The binder covers a surface of the DUF427 domain-containing protein from Aurantimonadaceae that takes in the start of the chain, a short helix, and several strands and loops carrying aromatic and charged side chains. All complexes here are computer models, so structures and binding outcomes alike are predicted rather than measured.

Target: MTYASPAETRERITIEPSDRPVVVTFHDAVIASTKNSQILNEKGRDPVVYVPMGDVEMAFLEKTPKTTTCPFKGEASYWSISAEGAGAQDAIWAYESPREGVEAIAGHMAFDPRYFRVVVG

Starting design, a 94-residue minibinder: RELEIEIPPEPRGDYSDVTFRVVFDGDVYEFRSILDDDGPDGPNSFEVLNATSDDRAEQIDIMFVLVDVVDEIRADPELRRRHIVIRVRPELVR

Predicted complex (target, then binder):
């Protein structure tokens, strides 16, 4: 086994469901809105809000060939956004087959804070 | 057997776009750390830029070592100002 075990992952990462309203905007466009997010906390990192794909305006997004690997979470896939005459390359990611211990973020996306404003109410 | 890891200087401790060169048992790897979440201070995810081996298990074992090694270096302002070459045994990390 090469990825982290569930025990190793639990020492570094916690994921908590949240019913707080989340709104994600790109320039003036609302890209996502949900009350059903997953909040991922990782050692030494700021919390990351993961939004269900069903609550994301996927029509603005285009999946790209970029992938990255986290030894704890698995392989991430990336999307670019084009909206309001603007774009951001590889600015959204998801772990489409997350490793054991982080299954809660399956079917969810996260947004690069350099390009998106994520407001939790 | 040892991993040889070259870590470029990052005086600000922001390793969110840093290329690490790793040599292991004659294989050469280049990994680029990627910010895949809102974590400004260290690598938790990597893009494989170049590799002389496609041994996926070996690549992931190296990534574990990189996470641990960089966590230690970025906590020390003197170390992160330097170009660092470290040799570690990968079995000692897990």
């Amino acid at each position: 086994m090469t990825y982290a075990s569930p025990a190793e992952t639990r020492e570094r990462i916690t994921i908590e469901p949240s019913d707080r309203p989340v709104v994600v905007t790109f320039h003036d466009a609302v890209i996502a809105s949900t009350k059903n997010s997953q909040i991922l906390n990782e050692k030494g990192r700021d919390p990351v809000v993961y939004v269900p794909m069903g609550d994301v305006e996927m029509a603005f997004l285009e999946k790209t060939p970029k992938t990255t690997t986290c030894p704890f979470k698995g392989e991430a896939s990336y999307w670019s956004i084009s909206a309001e005459g603007a774009g951001a390359q590889d600015a959204i990611w998801a772990y489409e087959s997350p490793r054991e211990g982080v299954e809660a973020i399956a079917g969810h996306m996260a947004f690069d804070p350099r390009y998106f404003r994520v407001v939790v109410g | 057997r040892e991993l040889e890891i070259e870590i470029p200087p990052e005086p600000r401790g922001d390793y969110s776009d840093v290329t690490f060169r790793v040599v292991f048992d004659g294989d050469v790897y280049e990994f680029r750390s990627i910010l895949d979440d809102d974590g400004p201070d260290g690598p938790n995810s990597f893009e494989v830029l170049n590799a002389t081996s496609d041994d996926r298990a070996e690549q992931i074992d190296i990534m574990f070592v990189l996470v641990d090694v960089v966590d230690e270096i970025r906590a020390d302002p003197e170390l992160r100002r330097r170009h660092i070459v470290i040799r570690v045994r990968p079995e000692l990390v897990r």

Each step edits the best design so far and is compared with it.

If the starting design acquires F46L+D61Q+M63R, which way does predicted binding move? Steeply downward. The binder's Phe46 pairs its backbone with target Thr69, while its helix rests Met63 against target Thr69 and Pro71 and brushes Thr2 with Asp61. The variant cannot be placed reliably. A charge beside the proline ring may be costly, but no edit is isolated.

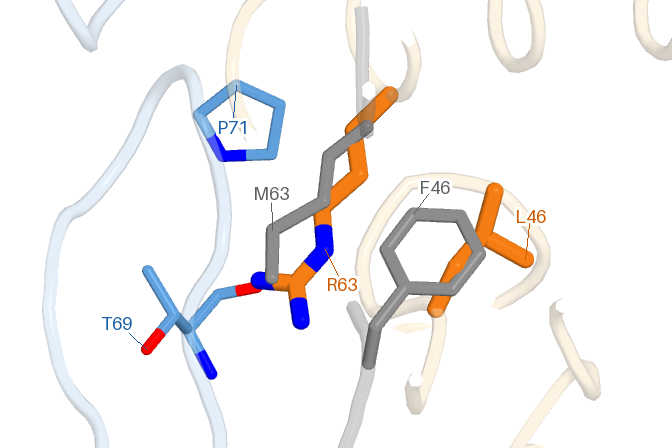
M63R and F46L near target Thr69 and Pro71, with old side chains gray, new ones orange and target residues blue. Throughout, dashed lines are the polar contacts of just the one model drawn; the description keeps to bonds found in a majority of the models.

Is the F46K variant expected to bind worse? Yes, worse, and its position on the target becomes uncertain. Lysine could make the same backbone hydrogen bond to target Thr69, so the side chain presumably matters too, perhaps by holding this binder strand in place.

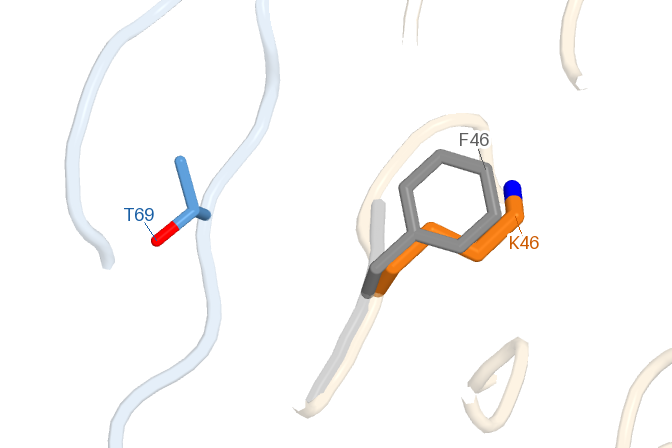
F46K beside target Thr69.

Is the binder improved by R56D+F64Y? It appears not; predicted binding worsens. Binder Arg56 hydrogen-bonds to target Thr69, whereas Asp56 finds no lasting partner. Binder Phe64 nestles among target Tyr3, Ala4, Pro71 and Phe72, but Tyr64 keeps only Phe72, suggesting that its hydroxyl fits poorly. New hydrogen bonds from binder Asp36 and Asp37 to target Tyr78 and Tyr50 do not compensate.

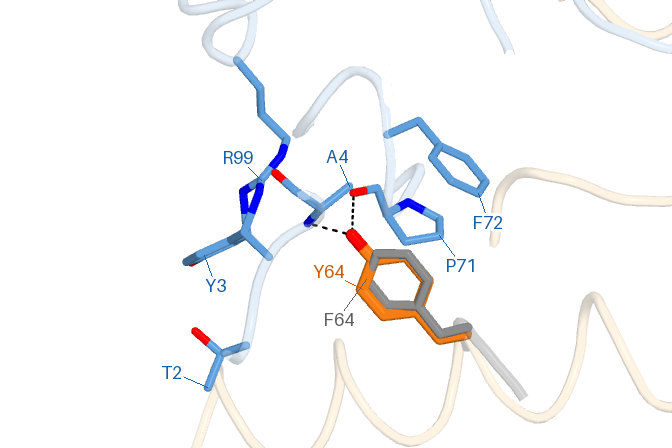
F64Y among target Tyr3, Ala4, Pro71 and Phe72.

Is the interaction likely to be reinforced by I60S? No, it is predicted to be badly undermined. Ile60, on the binder's helix, lies against target Thr2 and Tyr3, and with serine no dependable arrangement emerges. The small, polar side chain probably leaves a gap where isoleucine provides nonpolar bulk.

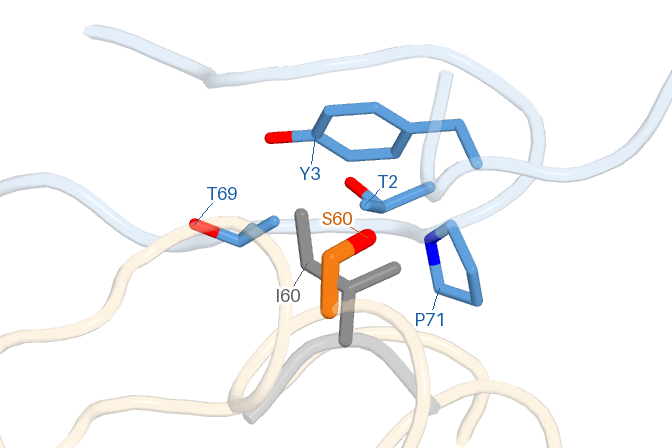
I60S with target Thr2, Tyr3, Thr69 and Pro71.

Which direction does modelled binding move with D37E? Nowhere; it stays about flat. In the binder's loop, Asp37 leans on target Val48 and Trp93. Glu37 instead forms a salt bridge with target Lys73 and a backbone hydrogen bond to Arg45, but approaches the like-charged Glu42. Gains and losses may cancel, and the starting design stays.

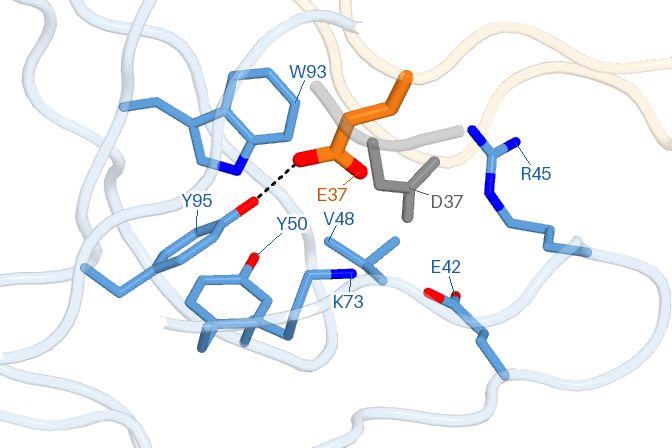
D37E with target Glu42, Arg45, Val48, Lys73 and Trp93.

Suppose the design acquires D38E+S45E: where does predicted binding go? Downward. Binder Asp38 touches target Pro113 near the like-charged Asp46, while Glu38 holds no steady contact. Binder Glu45 keeps serine's hydrogen bond to target Tyr95, adds one to Thr68, and lies against both. The contacts do not clearly explain the decline.

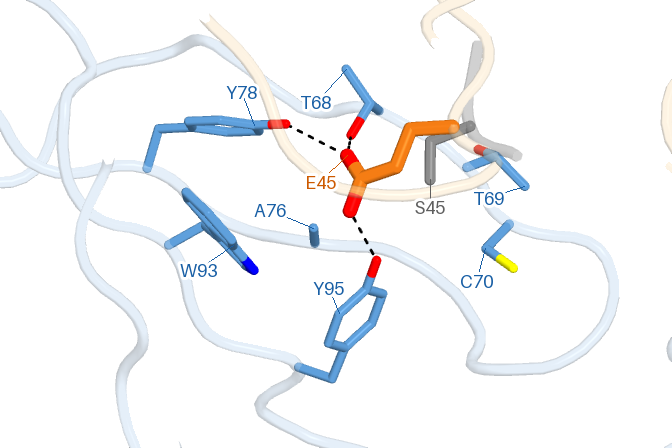
S45E near target Thr68 and Tyr95.

Is the D17V+D38Q+I84R variant predicted to bind worse? No, far better, and it becomes the best design so far. Binder positions 17 and 84 have no lasting target contact before or after. Neutral Gln38 only grazes target Asp112, Pro113 and Arg114, but removes a negative charge near Asp46. Binder Asp41 now settles against target Trp93 and Tyr95, hydrogen-bonding to the latter. Reduced repulsion may let the loop seat better, though the credit cannot be divided.

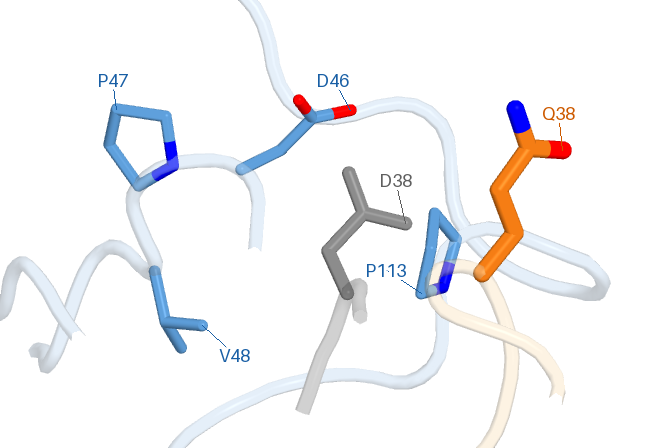
D38Q near target Asp46 and Pro113.

Is this new design improved by G39V+D41L? It appears not; predicted binding falls sharply, with no trustworthy placement. Binder Asp41 forms salt bridges with target Arg45 and Lys73 and a hydrogen bond with Tyr95, which leucine's side chain cannot make. Replacing binder Gly39, which skims that surface, with valine may also restrict how the loop bends.

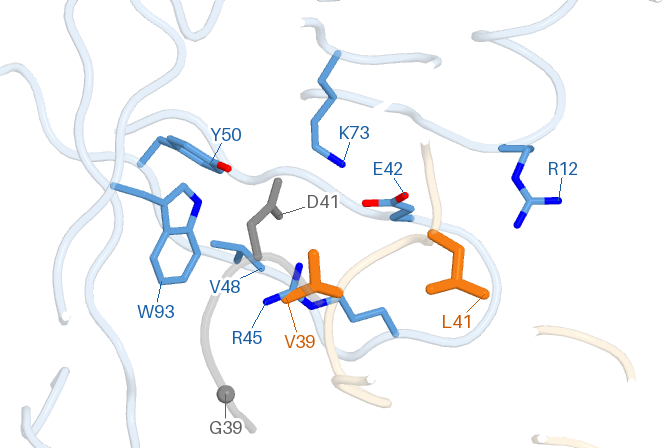
D41L and G39V, laid onto the earlier design's pose, near target Arg45, Lys73 and Trp93.

Is the interaction likely to be reinforced by R94V? No, it is likely left as is, and the edit is not kept. The binder's last residue, Arg94, hydrogen-bonds to the target backbone from Met1 to Tyr3 and pairs with Glu8. Valine gives all this up, so these bonds at a chain end may be worth little here.

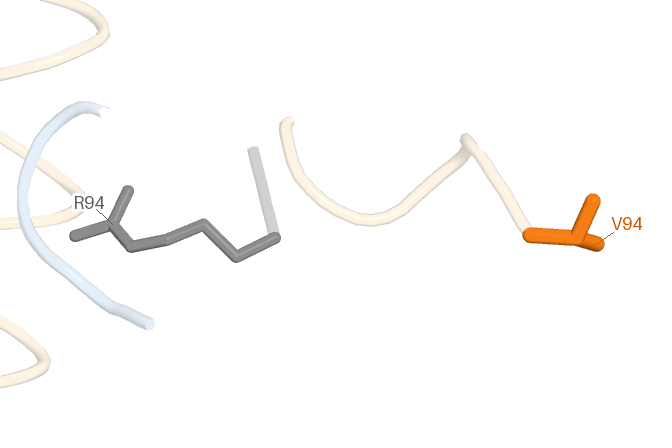
R94V, with the old binder laid onto the new pose and no target residue close enough to be drawn.

Which direction does computed binding move with D37M+D71N? It stays about level, and neither edit is kept. Binder Met37 still touches target Arg45 but loses aspartate's salt bridge to it, along with a hydrogen bond and a charge repulsion at target Asp46. Binder Asn71 gives up a salt bridge to target Arg12, which binder Asp68 takes over, possibly cushioning the loss.

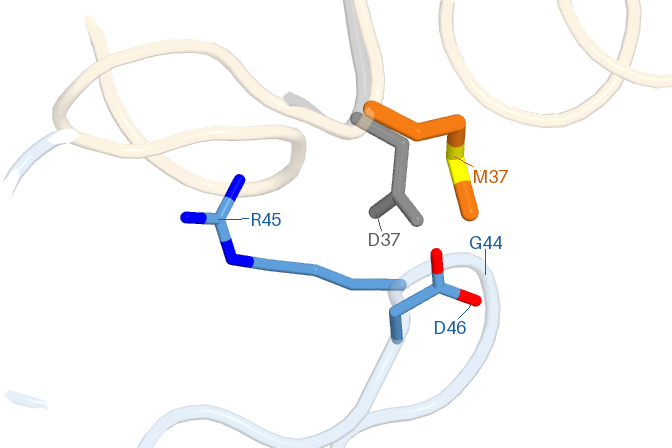
D37M beside target Gly44, Arg45 and Asp46.

If the best design so far acquires D36E+F46D+D71N, which way is binding expected to move? Far downward, with no reliable model of the complex. Binder Asp36 has no steady partner here, and D71N was tolerated in the previous pair. Suspicion falls on F46D, which puts a charge where the binder's ring now lies against target Pro71.

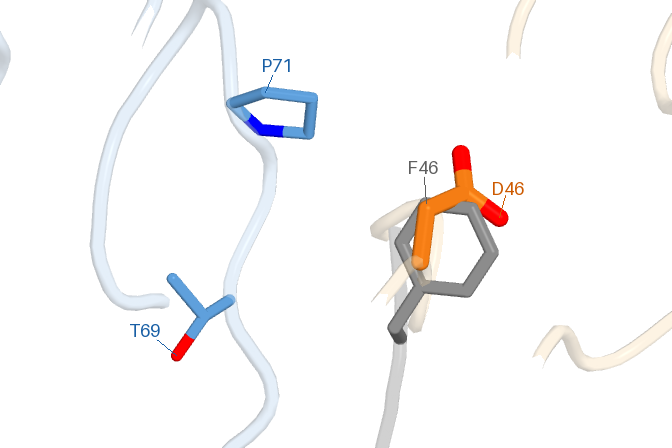
F46D near target Thr69 and Pro71.

Is the R56E+D61E variant expected to bind worse? No, better, and both edits are carried forward. Binder position 56 trades its hydrogen bond to target Thr69 for one to Tyr3, and Glu61 rests against target Met1, which aspartate only grazed. Binder Asp37 loses its salt bridge to target Arg45. Glutamate's reach may help the helix hold the start of the target chain, and the earlier setback with Asp56 evidently does not rule out an acid there.

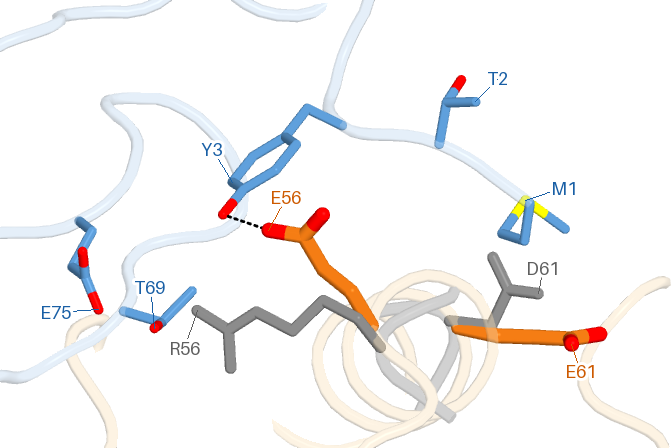
R56E and D61E with target Met1, Thr2, Tyr3 and Thr69.

Is the binder improved by I34R? It appears so in the prediction, and this becomes the best design so far. Binder Ile34 has no steady contact by now, and Arg34 sits near target Arg114, a repulsion that cannot explain the gain. The benefit may be indirect: binder Asp37 regains its salt bridge to target Arg45 and its hydrogen bond to the Asp46 backbone, although binder Asn44 loses one to target Glu42.

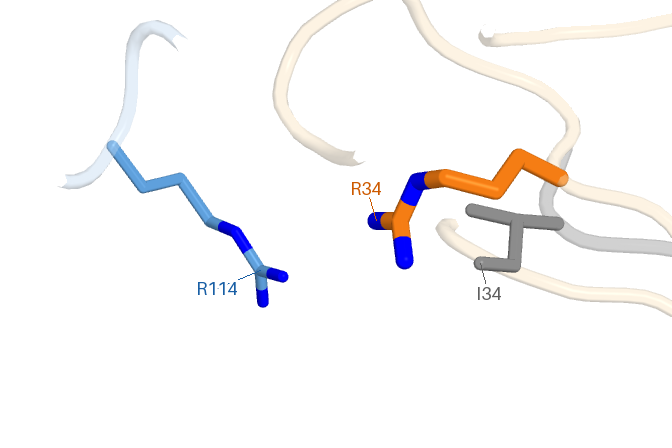
I34R near target Arg114.

Is the interaction likely to be reinforced by E56I? No, the prediction hardly shifts, and Glu56 stays. The binder's hydrogen bond to target Tyr3 gives way to a glancing contact, which suggests that this bond is dispensable.

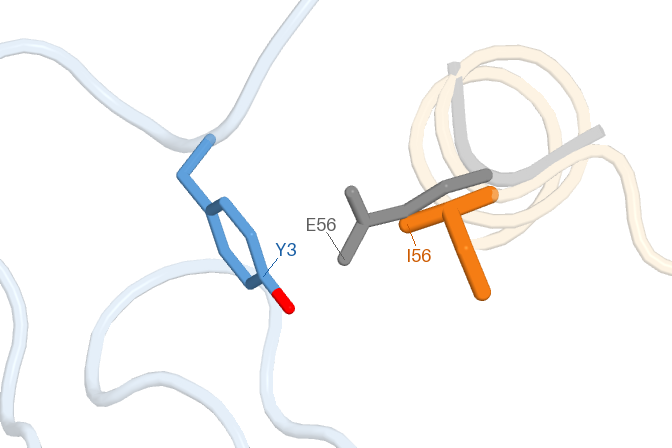
E56I beside target Tyr3.

Which direction does predicted binding move with Q38R+R74I? Downward. Binder Arg38 keeps glutamine's backbone hydrogen bond to target Arg114 but brings a positive side chain against it. Binder Ile74 cannot replace arginine's hydrogen bond to the backbone of target Gly44. Either could be responsible.

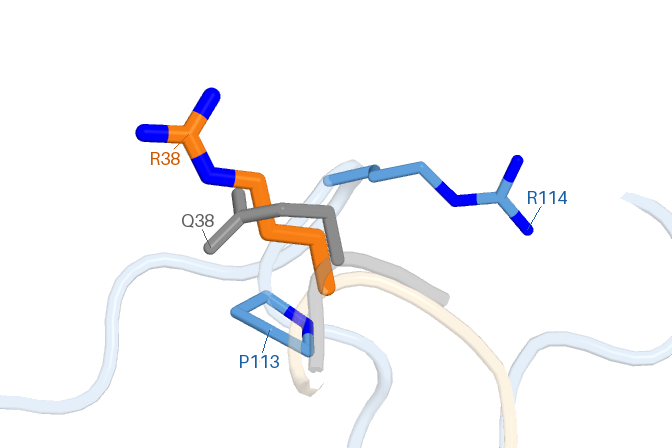
Q38R with target Pro113 and Arg114.

Suppose the best design so far acquires D37T+R94I: where does modelled binding go? A long way down. Binder Thr37 loses aspartate's bonds to target Arg45 and Asp46, Ile94 loses arginine's bonds to target Thr2, Tyr3 and Glu8, and binder Asp41 loses a hydrogen bond to target Trp93. Both edited positions tolerated other residues in earlier designs, so the combined loss, these particular side chains or the changed background may be the cause.

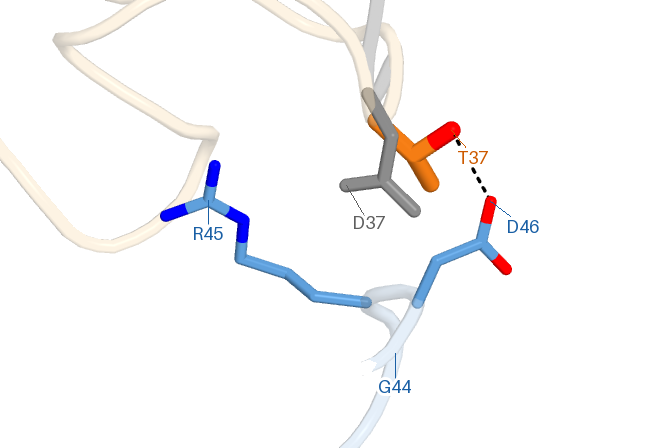
D37T beside target Gly44, Arg45 and Asp46.

Is the F46R+F64M variant predicted to bind worse? Yes, far worse. Binder Arg46 keeps the backbone pairing with target Thr69 but loses contact with Pro71. Binder Met64 still meets target Ala4 and Pro71 but no longer Tyr3 or Phe72, and a new contact from binder Asn44 to Phe72 does not make up for it. Flexible chains seem poor substitutes for flat rings on this nonpolar patch.

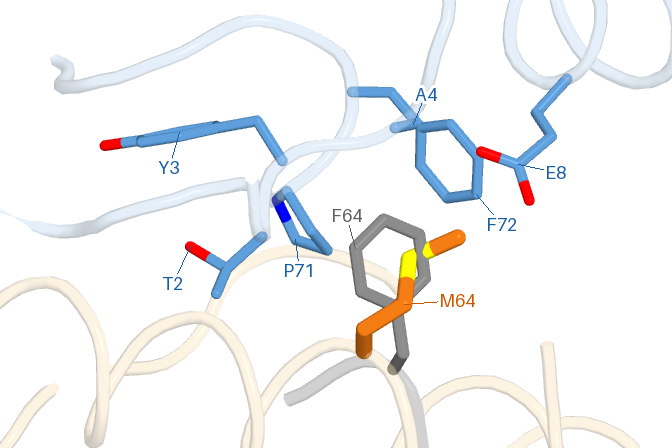
F64M among target Tyr3, Ala4, Pro71 and Phe72.

The best design overall carries D17V+I34R+D38Q+R56E+D61E+I84R. It is predicted to bind far better than the starting design, and its interface is modelled with confidence.

Final design: RELEIEIPPEPRGDYSVVTFRVVFDGDVYEFRSRLDDQGPDGPNSFEVLNATSDDEAEQIEIMFVLVDVVDEIRADPELRRRHRVIRVRPELVR

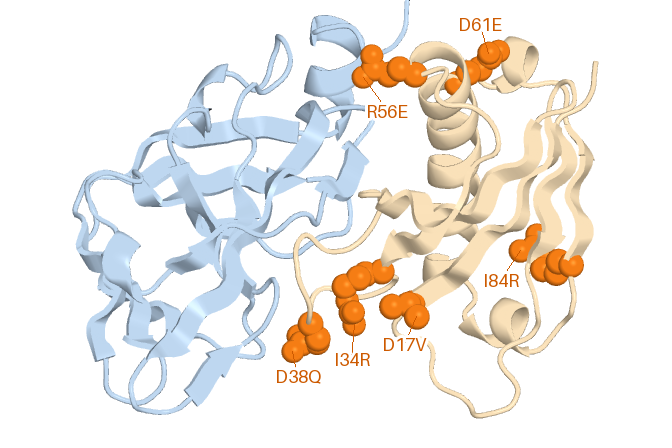
The whole final complex, with the target pale blue, the binder pale orange and side chains that differ from the start as orange spheres.

The predictions favor a binder that covers target Thr2, Tyr3, Ala4, Pro71 and Phe72 with nonpolar side chains: Phe46, Ile60, Met63, Phe64 and Val67. Binder position 46 also pairs its backbone with target Thr69. Single edits argue against lysine at 46 and serine at 60, while the support for Met63 and Phe64 comes from combined edits and Val67 is untested.

In the binder's loop, the predictions favor neutral Gln38, flexible Gly39, and Asp41 hydrogen-bonding to target Trp93 and Tyr95, each judged alongside other edits. Arg34 helps on its own, perhaps by letting Asp37 pair with target Arg45. Around the edge, binder Glu56, Asp71, Arg74 and Arg94 supply polar contacts, and positions 56 and 94 each accept a nonpolar replacement singly. The changes to avoid are putting charge into the nonpolar patch, shrinking its side chains, and stripping polar contacts from the loop and chain end together.